Designing a nanobody against a trypanosomatid acetyltransferase

A glutamine sits on a helix of the target, an acetyltransferase from Trypanosomatidae, with a glutamate beside it and two leucines a turn further on. A nanobody is modelled against this patch. All structures and binding effects described here are computed, and none is measured.

Target sequence: MSGTLDLYELLEGMQPELDEGASYIFLTVPHDLAKRNTASIGEIVANHAIATFNEEEGLTVVVKSTFLQEHVLLAQEGGKLLGEDLKSFWKAFAEKEELPLMGHITMRIHSSLSAVGFTAAFSRALTETGISCNVFAGYYHDHLFVPAAAQSKAMTVLTALTKKSNKAQ

Starting nanobody: QVQLVESGGGLVQPGGSLRLSCAASRSTFSDSAFGWYRQAPGKERESVASHFIESPDYYADSVKGRFTISRDNAKNTVYLQMNSLKPEDTAVYYCTTVSPTRIKLSWGQGTQVTVSS

Backbone model:
């Protein structure tokens, strides 16, 4: 099924759901590094990444912060699960002062890829409260990544948007 | 940034026990993983034990069965119980952590453990 196209149905039924048990980090893996570590990257993509995106500059990879902490930064003896170059990359990446820690919100309504206005509506609502919004349009659902520090406020905003759409009839 | 203070080191005879403590600041403690590392003179720093959030605890083969890592979230403290100590366990022991808000290792200043007859 292609999903719902009607904007008012989408807003009314969007059912935002916060993943309260996890936080996520956006990373980039240079393509030459990914090609030199195909087994390790393949395992990460298949088992640990919630999202990936091929960009000209590299492979965007979105993983739980606990994965990075446990399997990369506090690396166990040997570290052979990850290639030596990839292990060094993760360690150097983790020495940065600050990385954005993101909360994950799923819009549970099945939206059509052809729908008009849905992303604009919820993104505008978040923008009006100063919350950045990063959207992955999945096959079935839209997925939002917002700053973890603002994830509860984001849920309040999105819930209020649902109520406003009901009155726009 | 988390600040870490190790304590509980000292001089002990072979076969003895020590309990190391690592007190963390008031940052978000319960969703952080912790590790104990050690460095003997002239050697590289090595992992000893790690306490994970979602995975089973890790122990280096050289300490497995003798050392136990644990945490007390109410006190924001991680412990390393060291039993059946050997001269080879002589080192400075360091606590480290990674918080979910910063992806950077935080290290304490270390506590000396000396095992000698």
């Amino acid at each position: 099924m292609s999903g719902t196209l009607d904007l008012y149905e989408l807003l009314e039924g969007m059912q935002p759901e916060l993943d309260e048990g996890a936080s996520y980090i956006f990373l980039t893996v240079p393509h030459d590094l990914a090609k030199r570590n195909t087994a390790s990257i393949g395992e990460i993509v298949a088992n640990h990444a919630i999202a990936t995106f091929n960009e000209e500059e590299g492979l965007t990879v979105v993983v739980k912060s606990t994965f990075l902490q446990e399997h990369v930064l506090l690396a166990q003896e040997g570290g052979k699960l990850l290639g030596e170059d990839l292990k060094s990359f993760w360690k150097a990446f983790a020495e940065k002062e600050e990385l954005p820690l993101m909360g994950h919100i799923t819009m549970r309504i099945h939206s059509s890829l052809s729908a008009v206005g849905f992303t604009a509506a919820f993104s505008r609502a978040l923008t009006e409260t100063g919350i950045s919004c990063n959207v992955f349009a999945g096959y079935y659902h839209d997925h939002l990544f917002v700053p973890a520090a603002a994830q509860s406020k984001a849920m309040t905003v999105l819930t209020a948007l649902t109520k406003k759409s009901n009155k726009a009839q | 940034q988390v600040q870490l203070v190790e304590s509980g080191g000292g001089l002990v005879q072979p076969g003895g026990s020590l309990r190391l403590s690592c007190a963390a600041s008031r940052s978000t403690f319960s969703d952080s993983a912790f590790g104990w590392y050690r460095q003997a003179p002239g050697k590289e720093r090595e992992s000893v034990a790690s306490h994970f959030i979602e995975s089973p605890d890790y122990y280096a083969d050289s300490v497995k069965g003798r050392f136990t890592i644990s945490r007390d979230n109410a006190k924001n403290t991680v412990y390393l119980q060291m039993n059946s100590l050997k001269p080879e366990d002589t080192a400075v022991y360091y606590c480290t952590t990674v918080s979910p808000t910063r992806i950077k290792l935080s290290w304490g200043q270390g506590t000396q453990v000396t095992v000698s007859s």

Numbering runs sequentially along each chain, without an antibody scheme. Every mutation is in the nanobody and is made on the running best, initially the starting design.

What does G35L/V98H do? Gly35 in CDR1 has no steady contact, while Val98 in CDR3 rests on the target's Gln69 and Leu73. Predicted binding is reduced, and no reliable pose emerges. Both replacements add bulk, so either might crowd the interface.

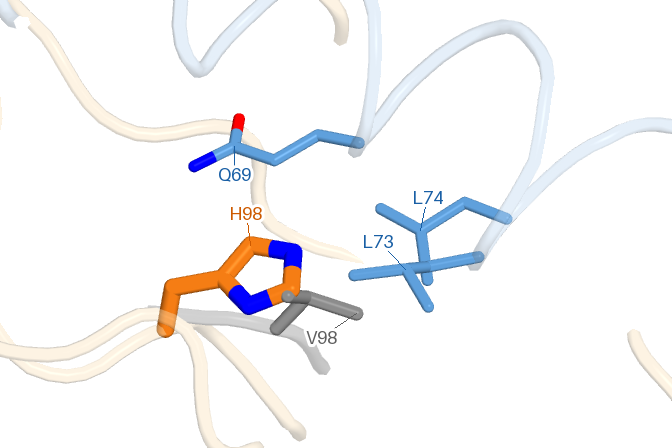
V98H near target Gln69, Leu73 and Leu74, with the old side chain gray, the new one orange and target residues blue. Here and below, any dashes link polar atoms that lie close in one sampled model; a bond that most other predictions lack is treated as absent in the text.

How does E54M/L105F fare? Glu54 in CDR2 hydrogen-bonds to the target's Thr66 and, through its backbone, to Glu70; Leu105 in CDR3 lies against target Leu73. The modelled interface deteriorates, leaving the pose uncertain. Methionine cannot replace the carboxylate's hydrogen bonding, though phenylalanine may also contribute.

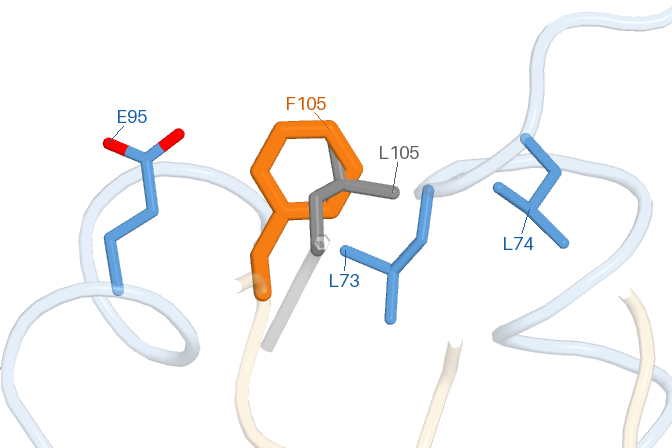
L105F near target Leu73, Leu74 and Glu95.

What about F52L/Y58I/L105F? In CDR2, Phe52 covers the target's Glu70 and Leu74 and Tyr58 meets its Glu77, while Leu105 touches its Leu73. Computed binding goes down. With three shapes changed and no dependable pose, the cause stays open.

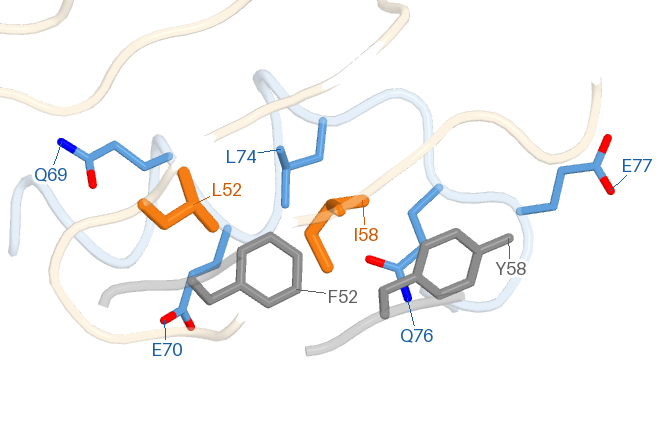
F52L/Y58I near target Glu70, Leu74 and Glu77.

What happens with S50D/L105F? Ser50 in CDR2 has no lasting partner, and Leu105 contacts target Leu73. Predicted affinity falls, and the pose is unresolved. Phe105 is common to three setbacks, which makes it suspect, but it never appears alone.

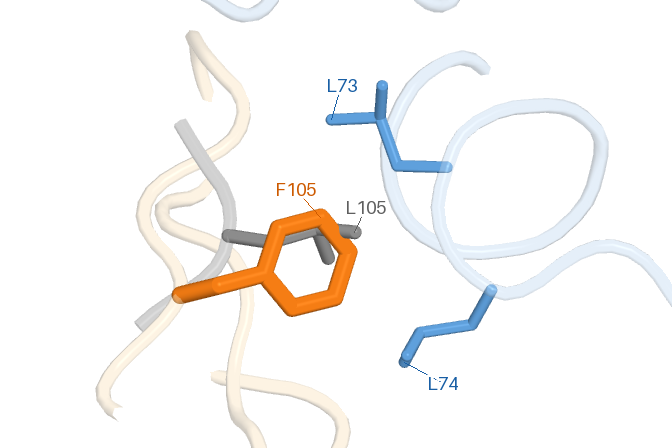
L105F, overlaid on the earlier pose, near target Leu73 and Leu74.

What does A33E do alone? Ala33 in CDR1 makes a backbone hydrogen bond to the target's Gln69. This design is less likely to bind, by the model, and finds no convincing pose. A longer, acidic side chain probably fits poorly near target Glu70 and Leu74.

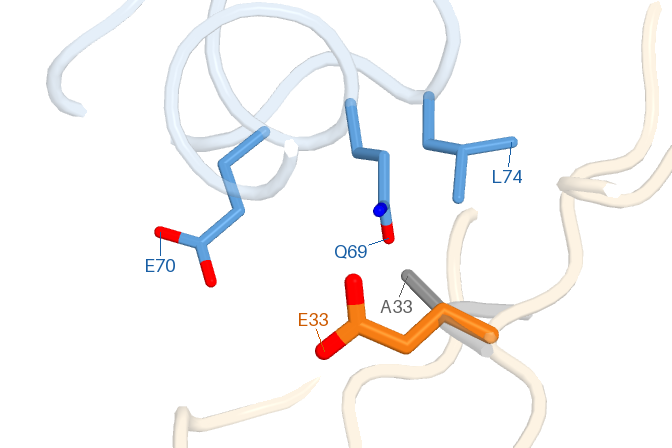
A33E near target Gln69, Glu70 and Leu74.

How does S50P/F52Y compare? Ser50 makes no regular contact, whereas Phe52 leans on target Glu70 and Leu74. Predicted binding is reduced, with no settled pose. Proline may distort the start of CDR2, or the tyrosine hydroxyl may be hard to accommodate.

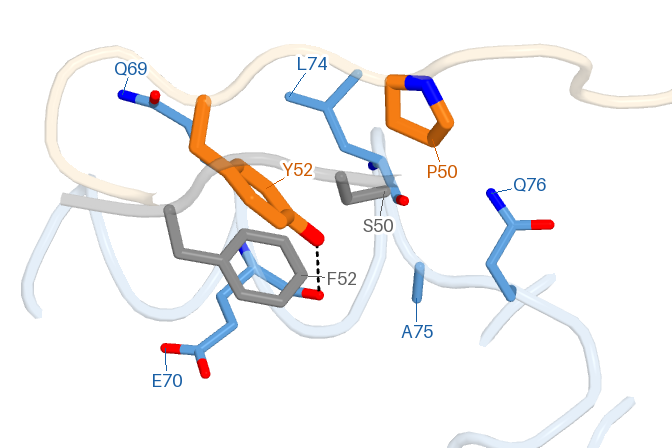
S50P/F52Y near target Gln69, Glu70 and Leu74.

What follows from A33W/S55Y? Ala33 bonds through its backbone to target Gln69, and Ser55 in CDR2 hydrogen-bonds to target Glu70. Computed binding goes down and the placement becomes unreliable. Two large rings may not fit where small residues sat.

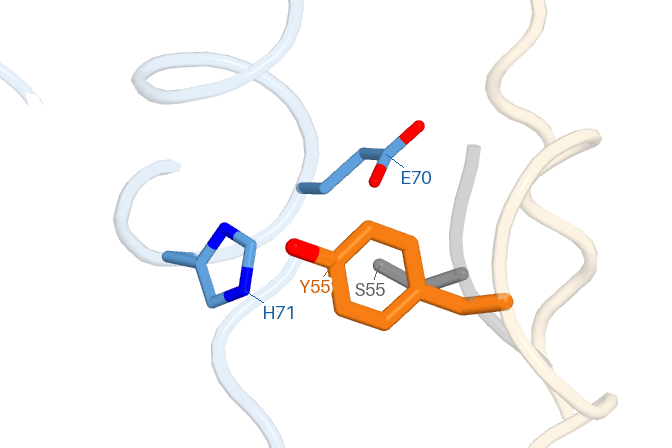
S55Y, overlaid on the earlier pose, near target Glu70 and His71.

What is the effect of S32E? Ser32 in CDR1 only grazes the target's Gln69. Predicted binding is essentially unchanged, so the mutation is not kept. Glutamate grazes the same residue, suggesting that this side chain lies largely outside the interface.

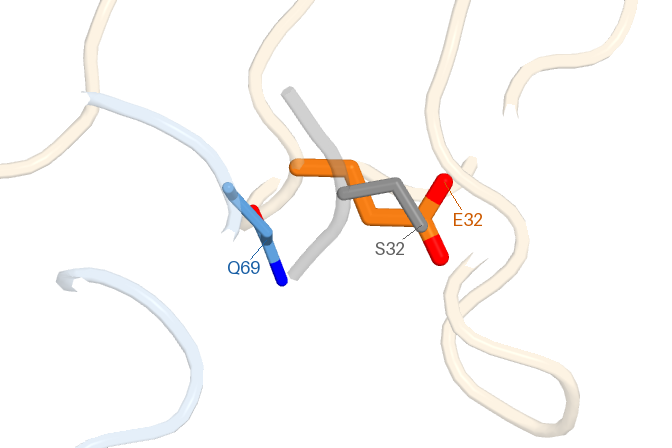
S32E near target Gln69.

And T101I? Thr101 in CDR3 brushes the target's Leu99 and Leu101. The modelled interface holds about level, and the starting design remains the running best. Isoleucine stays just as peripheral, so its extra hydrophobic surface probably goes unused. The nanobody's Ser50 gains a hydrogen bond to the backbone of target Leu74, without evident benefit.

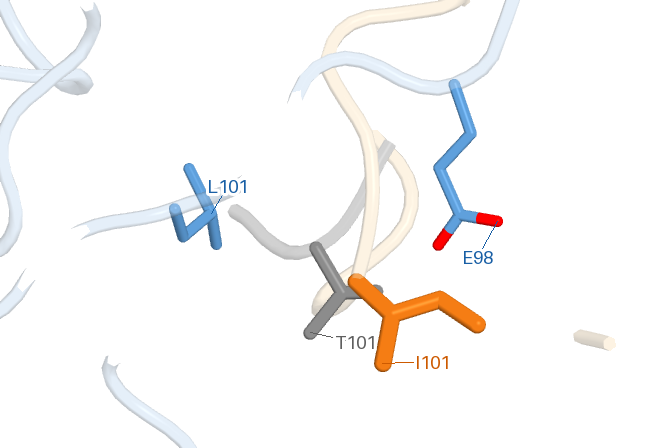
T101I near target Glu98 and Leu101.

Where does A33L/R102Y lead? Ala33 has its backbone bond to target Gln69, and Arg102 in CDR3 hydrogen-bonds to the backbone of target Glu97. Predicted affinity falls, without a trustworthy pose. Leucine may be too long, or losing arginine near the target's acidic loop may matter.

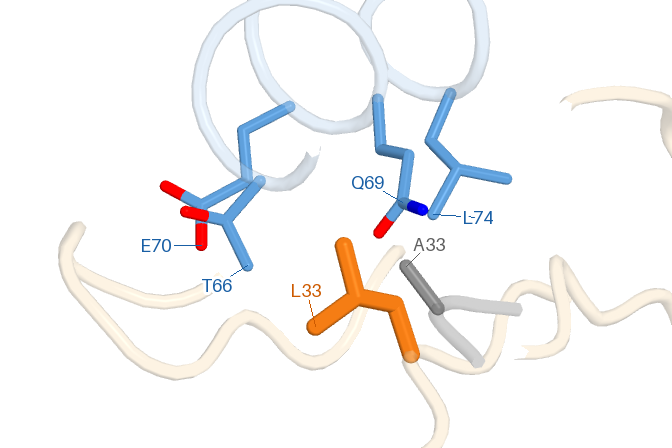
A33L near target Thr66, Gln69, Glu70 and Leu74.

What does E54F do by itself? Glu54 packs and hydrogen-bonds at target Thr66, with a backbone bond to Glu70. The modelled interface deteriorates and no clear pose remains. Like methionine earlier, phenylalanine removes the carboxylate, suggesting that this spot needs a polar partner.

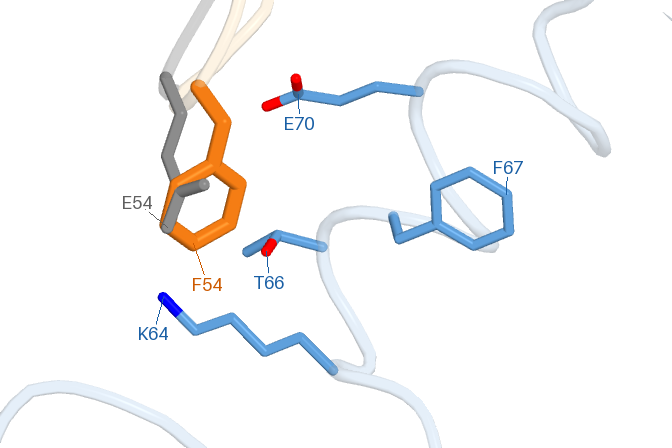
E54F, overlaid on the earlier pose, near target Lys64, Thr66 and Glu70.

How does F34Y/F52R/L105N turn out? Phe34 in CDR1 has no steady contact, Phe52 meets target Glu70 and Leu74, and Leu105 meets target Leu73. Binding is less likely, by the model, and the pose is in doubt. Polar replacements plausibly suit the target's leucines poorly, though no single mutation can be blamed.

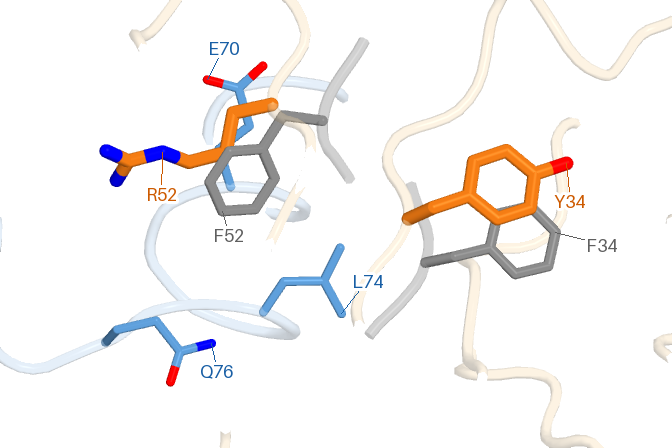
F34Y/F52R near target Glu70, Leu74 and Gln76.

What comes of G35R/S50R? Neither Gly35 nor Ser50 consistently touches the target. Computed binding goes down, with no firm pose. Although the site is acidic, two long, charged side chains may lack room beside its leucines.

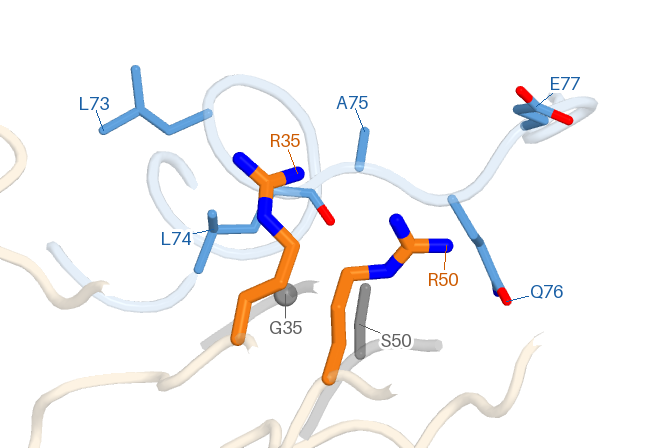
G35R/S50R near target Leu73, Leu74 and Glu77.

How does A33V fare? Ala33 contributes only its backbone hydrogen bond to target Gln69. Predicted binding is improved, and this becomes the running best. Valine keeps the bond and adds packing against the target's Gln69, Glu70 and Leu74. Its compact branch seems to fill a small space that glutamate, leucine and tryptophan may overrun, although the last two came with other mutations.

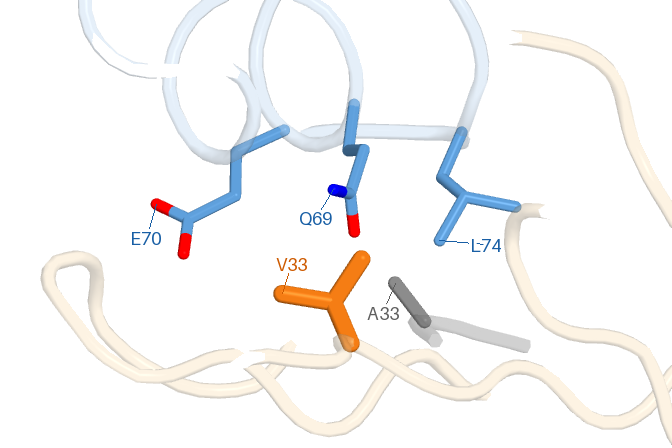
A33V near target Gln69, Glu70 and Leu74.

What does E54D/L105P do on top of A33V? Glu54 now forms a salt bridge with target Lys64 alongside its bonds to Thr66 and Glu70, and Leu105 rests on target Leu74. Predicted affinity rises, and both mutations are carried forward. Asp54 gives up the salt bridge but keeps both hydrogen bonds, while Pro105 settles against the target's Val72, Gln76 and Ala94.

The pose also shifts. Val33 trades target Leu74 for Leu73 and loses its bond to Gln69, which the nanobody's Asp31 backbone now supplies. Framework Tyr37 bonds to the backbone of target Leu73, and Ile53 loses a backbone bond to target Glu70. The compact replacements may allow a better seating, but their shares cannot be separated.

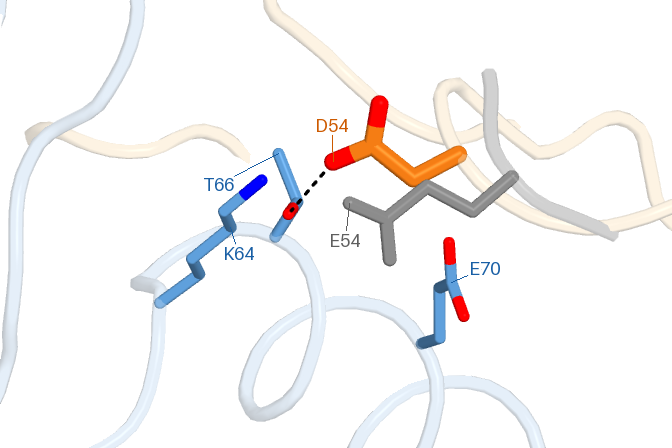
E54D near target Lys64, Thr66 and Glu70.

What happens with F52L/I53L/T101S? Phe52 spans the target's Glu70, Leu73 and Leu74, Ile53 lies on its Thr66, and Thr101 barely reaches its Glu97. The modelled interface improves, making this the running best. Leu52 touches only target Glu70, Leu53 stays on Thr66, and the backbones of Leu53 and Ser55 gain bonds to Glu70. Ser101 packs on target Leu101 and pairs backbones with Leu99.

These bonds may outweigh the lost packing, including that of Tyr58 on target Leu74, and the closer approach of Glu44 and Asp54 to the target's like-charged Glu77 and Glu70. F52L also appeared in an earlier setback, so its own effect is unclear.

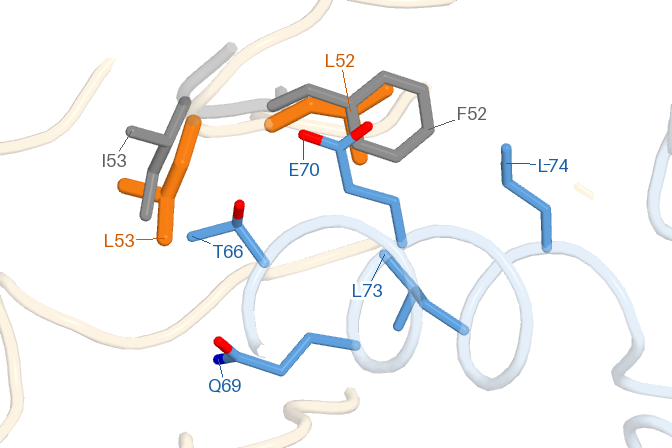
F52L/I53L near target Thr66, Glu70, Leu73 and Leu74.

What about V33E/Y58L/S99F? Val33 sits against target Gln69 and Leu73, Tyr58 against target Lys80, and Ser99 in CDR3 skims target Gln69. Computed binding goes down sharply, no credible pose is found, and the mutations are dropped. Glutamate at 33 is a likely contributor, since it was unfavorable alone, but the other two may add to the loss.

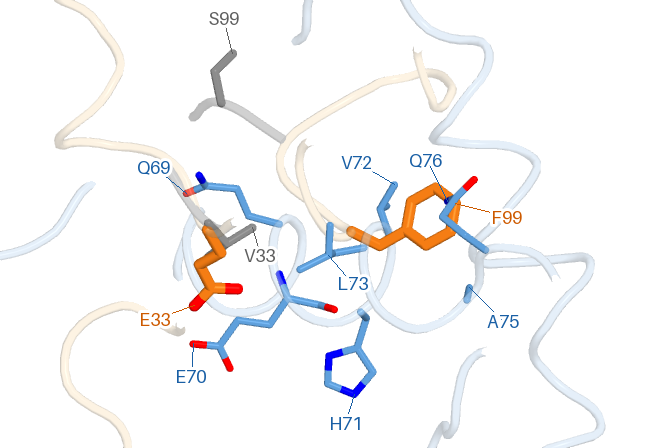
V33E/S99F, overlaid on the earlier pose, near target Gln69, Glu70 and Leu73.

The best design overall carries A33V/F52L/I53L/E54D/T101S/L105P. Its predicted binding is far better than the start's, though the modelled interface is only moderately confident.

Final nanobody: QVQLVESGGGLVQPGGSLRLSCAASRSTFSDSVFGWYRQAPGKERESVASHLLDSPDYYADSVKGRFTISRDNAKNTVYLQMNSLKPEDTAVYYCTTVSPSRIKPSWGQGTQVTVSS

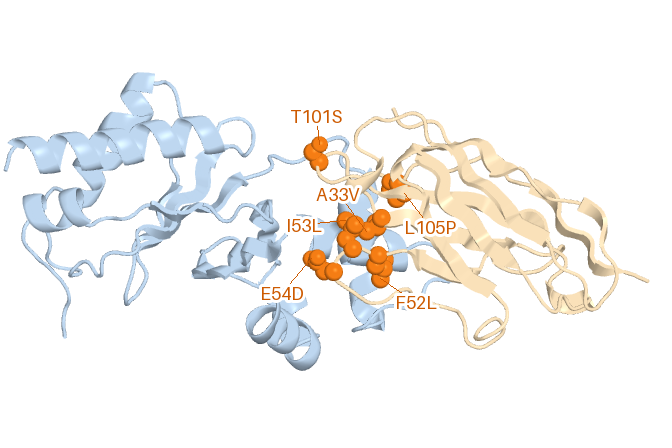
The final complex, with the target pale blue, the nanobody pale orange and the changed side chains as orange spheres.

The predictions favor compact nonpolar side chains along the target's central helix: Val33 and Val98 against its Gln69 and Leu73, and Ile103 and Pro105 around its Val72. At the target's Thr66 and Glu70, they favor a carboxylate at nanobody position 54, supported by Ser55 and the CDR2 backbone. CDR3 adds backbone bonds from Ser101 and Lys104 to the target's Leu99 and Lys96, and Lys104 pairs with target Glu97. Several of these residues were never varied alone, so their case rests on modelled contacts.

The clearest things to avoid, by the model, are glutamate at 33 and phenylalanine at 54. Bulky residues at 33, 35 or 105 and replacements of Ser50 also look unfavorable, though that evidence comes from combined mutations.